Designing a minibinder for a thioredoxin-like protein

The target is a thioredoxin-like fold domain-containing protein from Alphaproteobacteria.

Target sequence: MLKRISMAALLVAGLTGSALADPRLIMVEQPGCAYCAAWNDEIAPAYPNTAEGKFAPLMRADLRAGPPEGIEYARRVNFTPTFILVENNTEIARIEGYPGEDFFWPIFAKLLTDKSAFEPASN

Starting binder, the first template: GKAYMTIKDAAKLMRLLRRKGIRFEAEPVVDEKDGEDAVRITIPPDDDKEGFVELFLAVLRSD

All structures and outcomes here are computed, so "better" and "poorer" refer to predictions and never to measured affinities.

Problem. The first variant makes two changes in the binder's first strand, Y4W and M5K. Y4 rests against target Y35, F79 and P81 and shares a backbone hydrogen bond with Y98, while M5 only grazes target F79 and E96. How does the pair fare?

Solution. Predicted affinity falls sharply, and the binder has no reliable placement. Tryptophan may be too bulky, or lysine may unsettle the strand, but their effects cannot be separated.

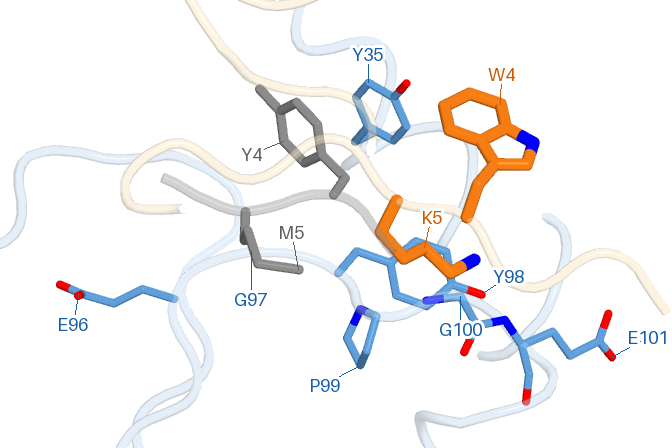
Y4W and M5K are overlaid on the template's pose, with old side chains gray, new ones orange and target residues, including Y35, E96 and Y98, blue. Dashes in these pictures mark polar contacts in a single prediction; the text follows the consensus of the predictions, so the two can differ.

Problem. Binder D31, in the second strand, has only faint contact with target G32 and A34. What does D31M do?

Solution. The variant is a much poorer predicted binder, with no dependable pose. The faint contacts do not explain this, though a short polar side chain may suit the spot better than a long greasy one.

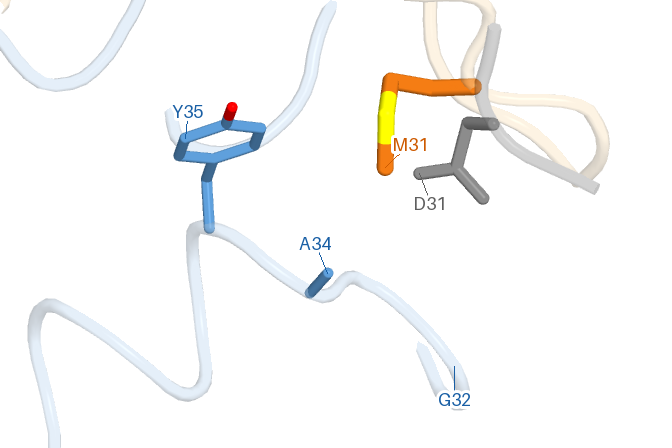
D31M is laid onto the template's pose beside target G32, A34 and Y35.

Problem. In the binder's third strand, D37 just brushes target F79. What follows from D37N, which keeps the shape and removes the charge?

Solution. The change is computed to be unfavorable, and the binder's position becomes uncertain. The charge may matter indirectly, but the contacts offer no clear reason.

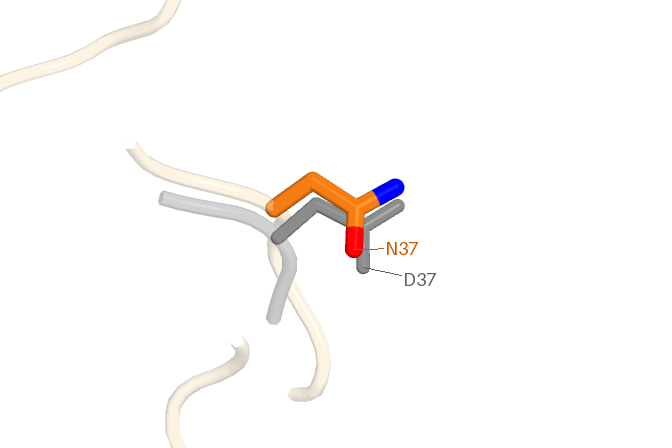
D37N is shown with no target residue near enough to draw.

Problem. F52, in the binder's second helix, leans on target F103. How does adding a hydroxyl through F52Y affect the interface?

Solution. The modelled interaction gets far weaker, and no trustworthy pose emerges. The hydroxyl may land in nonpolar surroundings without a hydrogen-bond partner. The starting design remains the template.

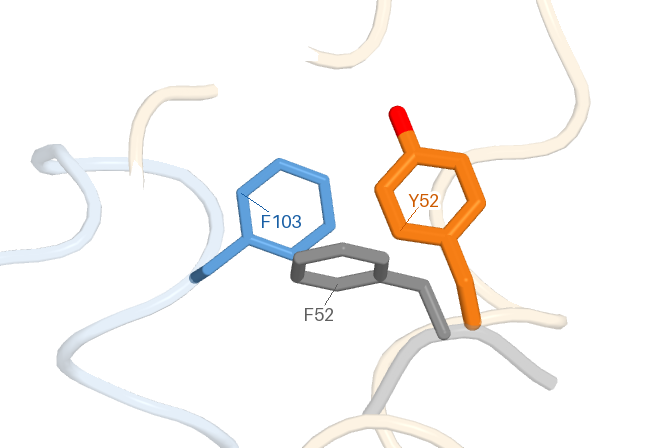
F52Y is shown next to target F103.

Problem. Binder E36, in the third strand, lies against target F79. What happens when E36Q turns its acid into an amide?

Solution. Predicted affinity rises greatly, and this variant becomes the template. Q36 keeps the contact with target F79 and adds a hydrogen bond to the backbone of T80. A neutral amide is probably easier to bury beside an aromatic ring, and it can donate hydrogen bonds as well as accept them.

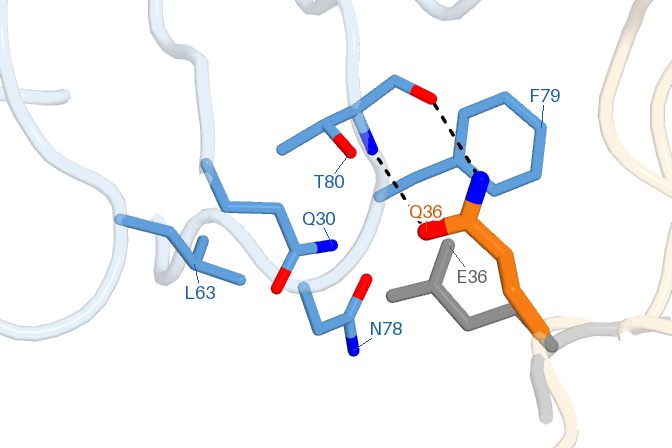
E36Q appears among target Q30, L63, N78, F79 and T80.

Problem. D34 sits in a binder loop and makes no lasting contact with the target. What is the effect of D34T?

Solution. The modelled interaction gets much stronger, so D34T joins E36Q in the template. T34 settles against target Q30, G32 and C33, and binder D31 gains a hydrogen bond to the backbone of target A34. The small, uncharged threonine probably lets the two loops draw together.

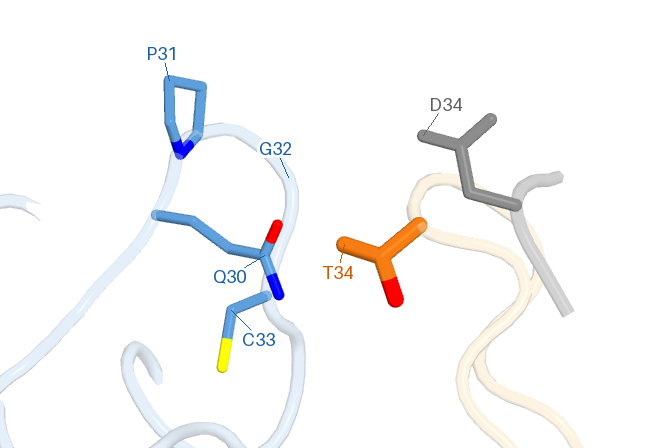
D34T is shown by target Q30, P31, G32 and C33, with the old binder laid onto the new pose.

Problem. V53, in the binder's second helix, meets P106 and I107 on a target helix. How does V53A compare?

Solution. It is predicted to impair binding severely. A53 still reaches both partners, and binder E54 and L57 gain contacts with target K110 and I107, respectively. However, binder T34 loses target G32, and binder D63 loses a salt bridge to target R75. The smaller side chain may let the helix settle differently, at the expense of distant contacts.

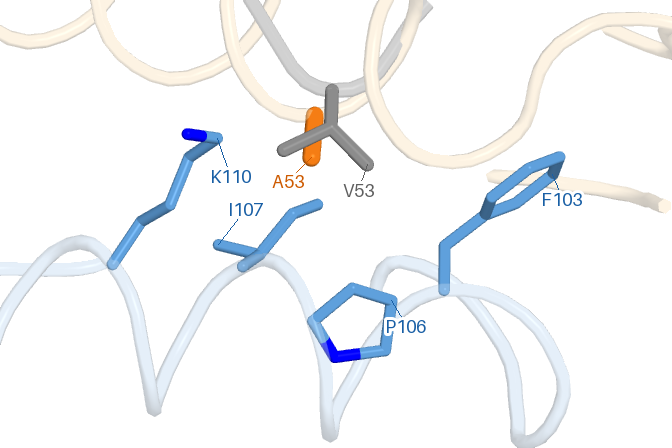
V53A is shown facing target F103, P106, I107 and K110.

Problem. Binder D37, in the third strand, still only skims target F79. What does an aromatic ring do here, in D37F?

Solution. The result is a poorer predicted binder. F37 hardly engages target F79 either, and binder T34 loses touch with target G32. Both replacements of D37 remove its charge, which suggests a supporting role for the acid.

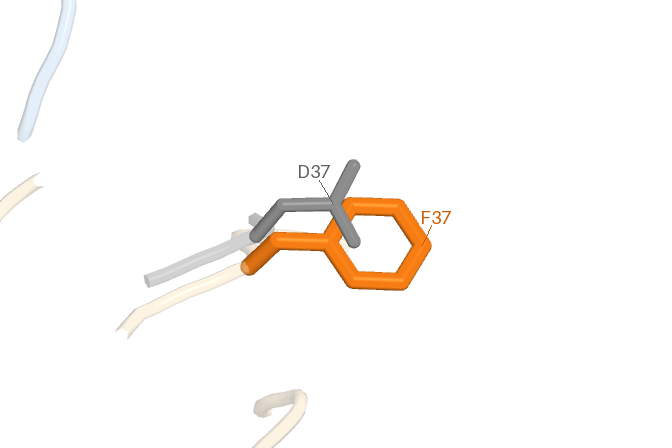
D37F is shown without target residues, as none lies close enough.

Problem. The next variant combines Y4F in the first strand with K49M in the second helix. Binder Y4 contacts target Y35, F79, P81 and the Y98 backbone, while K49 lies on target F103. What is the outcome?

Solution. The pair is computed to be strongly unfavorable. The binder adopts a different pose, in which F4 trades the old contacts for a backbone hydrogen bond to target Y35, and M49 touches target F103, P106 and I107. Either losing the hydroxyl or adding a greasy patch could encourage the move.

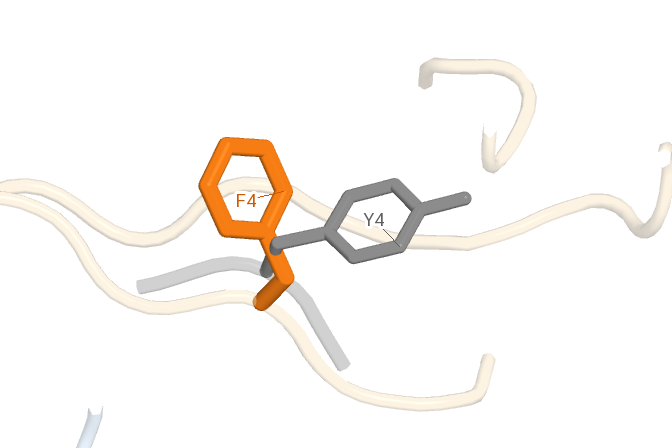
Y4F is shown with the old binder laid onto the new pose and no target residue within drawing range.

Problem. K49R and F56D both alter the binder's second helix. K49 touches target F103, and F56 nestles among target I95, P99 and I107. How do these changes play out?

Solution. Predicted affinity drops steeply, leaving no convincing pose. Placing an acid in a hydrophobic patch is a plausible cause, although the arginine may also contribute.

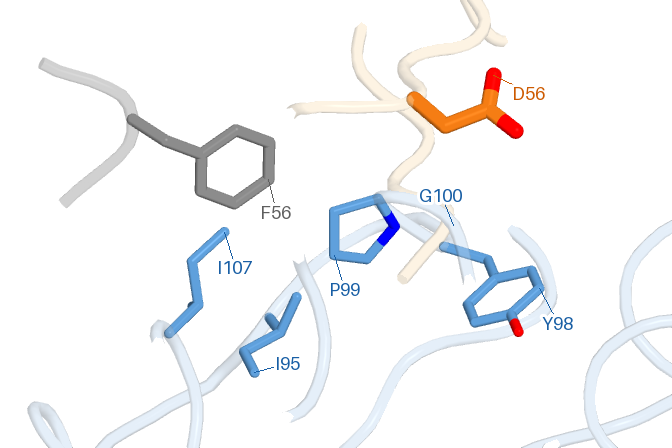
F56D is overlaid on the template's pose near target I95, Y98, P99 and I107.

Problem. The binder's terminal residue, D63, forms a salt bridge with target R75 but also sits near the like-charged target E96. What does D63Q do?

Solution. On this template, the modelled interaction gets far weaker, and the binder cannot be placed with confidence. Losing the salt bridge may cost more than easing the repulsion gains, a balance that could depend on the rest of the interface.

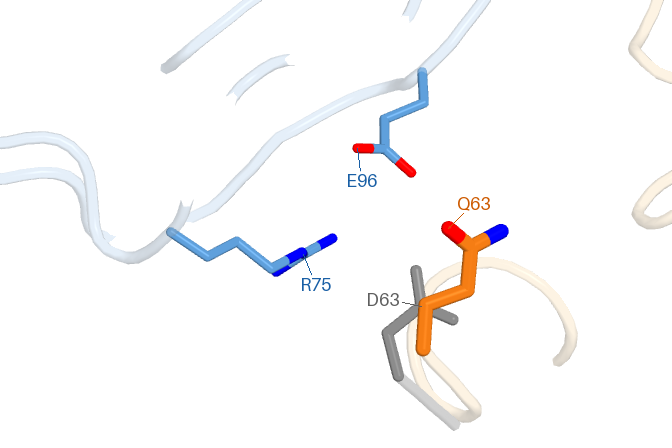
D63Q is shown with target R75 and E96.

Problem. F56L replaces a ring in the binder's second helix with a smaller, branched side chain. F56 contacts target I95, P99 and I107. How does leucine fare?

Solution. This variant is a far poorer predicted binder. L56 touches target P99, F103 and I107 but misses I95, and the pose shifts. Binder K2, Y4 and D31 find new contacts, but A3 leaves target P99 and Y4 leaves target Y35 and F79. An aromatic ring at 56 seems to help keep the whole binder seated.

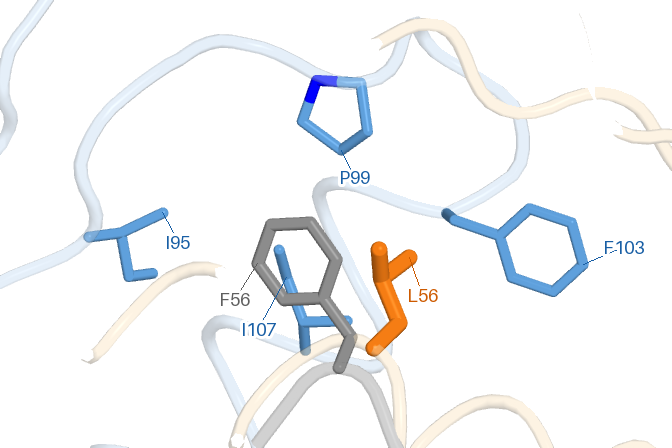
F56L appears among target I95, P99, F103 and I107.

Problem. L60, a turn farther along the same binder helix, rests on target I95. What comes of L60W?

Solution. The change is predicted to impair binding. W60 spreads across target I95, E96, P99 and I107, and binder L57 also reaches I107, but binder F56 loses I95. The large ring probably competes with F56 for the same patch, so a broader footprint need not mean a better fit.

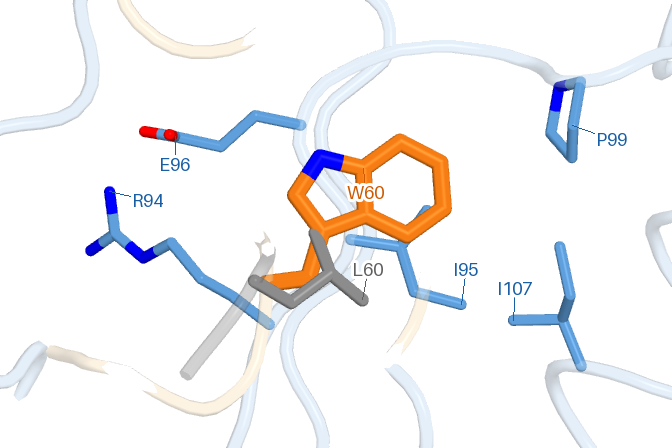
L60W is shown against target R94, I95, E96, P99 and I107.

Problem. V53I lengthens the binder's second-helix residue that touches target P106 and I107. What does the extra carbon do?

Solution. Predicted affinity is essentially unchanged, and the template keeps valine. I53 retains both contacts and adds target F103. The site appears to accept either branched side chain, whereas alanine seems too small.

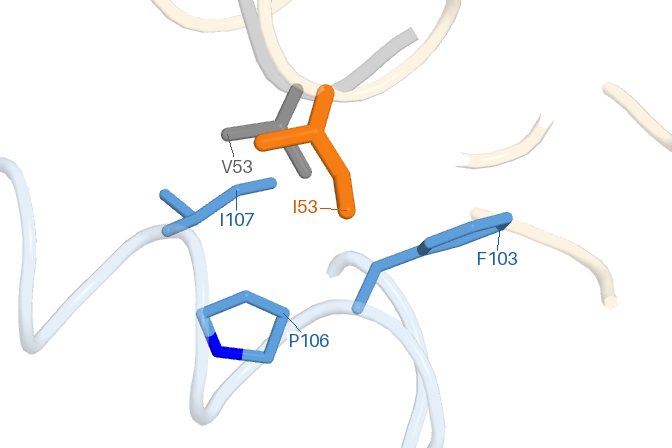
V53I is shown beside target F103, P106 and I107.

Problem. This variant pairs F56Y in the binder's second helix with D63Q at its tail. F56 sits on target I95, P99 and I107, while D63 pairs with target R75 near target E96. What do they do together?

Solution. The pair is predicted to improve binding, and both changes enter the template. Y56 keeps the same partners, while Q63 only grazes target R75 and E96. Since D63Q alone is computed to be very unfavorable, tyrosine apparently offsets or alters its effect. The contacts do not show how, and F56Y is untested alone.

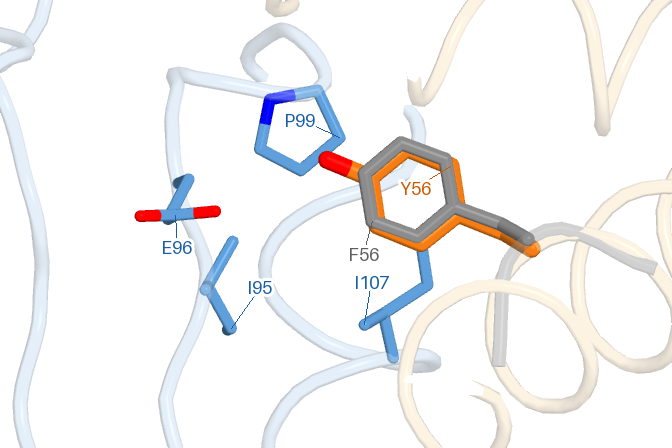
F56Y is shown with target I95, E96, P99 and I107.

Problem. Binder K2, in the first strand, lightly touches target Y98, P99 and G100, and L57, in the second helix, lies along target K110. How do K2H and L57I compare with the template?

Solution. The modelled interaction stays about as strong, and neither change is kept. H2 stacks against target Y35 and hydrogen bonds to it, and I57 touches target I107 as well as K110, but binder Y56 loses target I95. The gains and the loss may cancel.

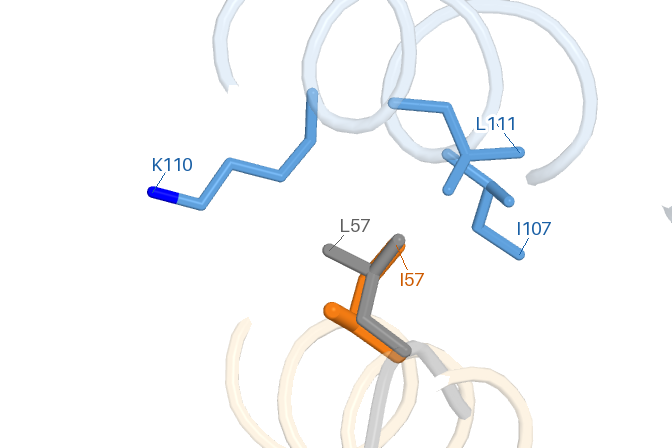
L57I is shown near target I107, K110 and L111.

The best design carries D34T, E36Q, F56Y and D63Q. It is a far better predicted binder than the start, with a confidently modelled interface.

Final sequence: GKAYMTIKDAAKLMRLLRRKGIRFEAEPVVDEKTGQDAVRITIPPDDDKEGFVELYLAVLRSQ

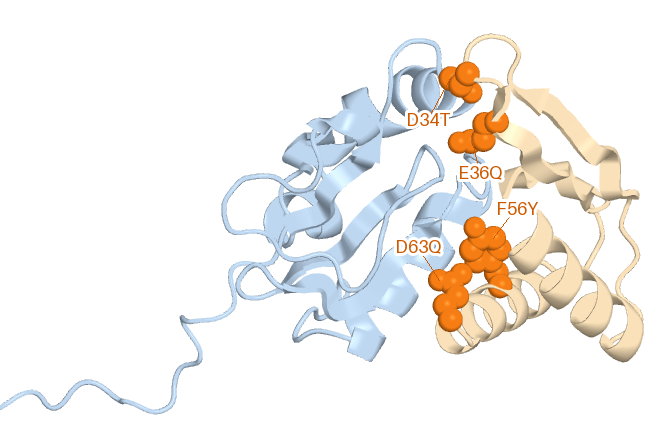
The final complex shows the target in pale blue and the binder in pale orange, with side chains that differ from the start as orange spheres.

The predictions favor a binder helix that covers the target's hydrophobic patch with closely fitted side chains. Binder position 56 wants an aromatic ring over target I95, P99 and I107, and position 53 wants valine or isoleucine against target P106 and I107. Phenylalanine suits position 52 beside target F103, and leucine suits position 60 beside target I95. Binder R61 adds a salt bridge to target D114.

Elsewhere, the predictions favor keeping binder Y4 against target Y35, with its backbone bonded to target Y98. The largest predicted gains come from neutral polar residues: threonine at binder position 34 against the target's Q30 to C33 loop, and glutamine at 36 against target F79 and the T80 backbone.

They argue against shrinking binder positions 53 or 56, and against tyrosine at 52 or tryptophan at 60. Nor do they support removing acids indiscriminately: binder D31 and D37 fare better than their tested replacements, and glutamine at 63 is favored only alongside tyrosine at 56. New contacts are a poor guide when existing ones are lost to make them.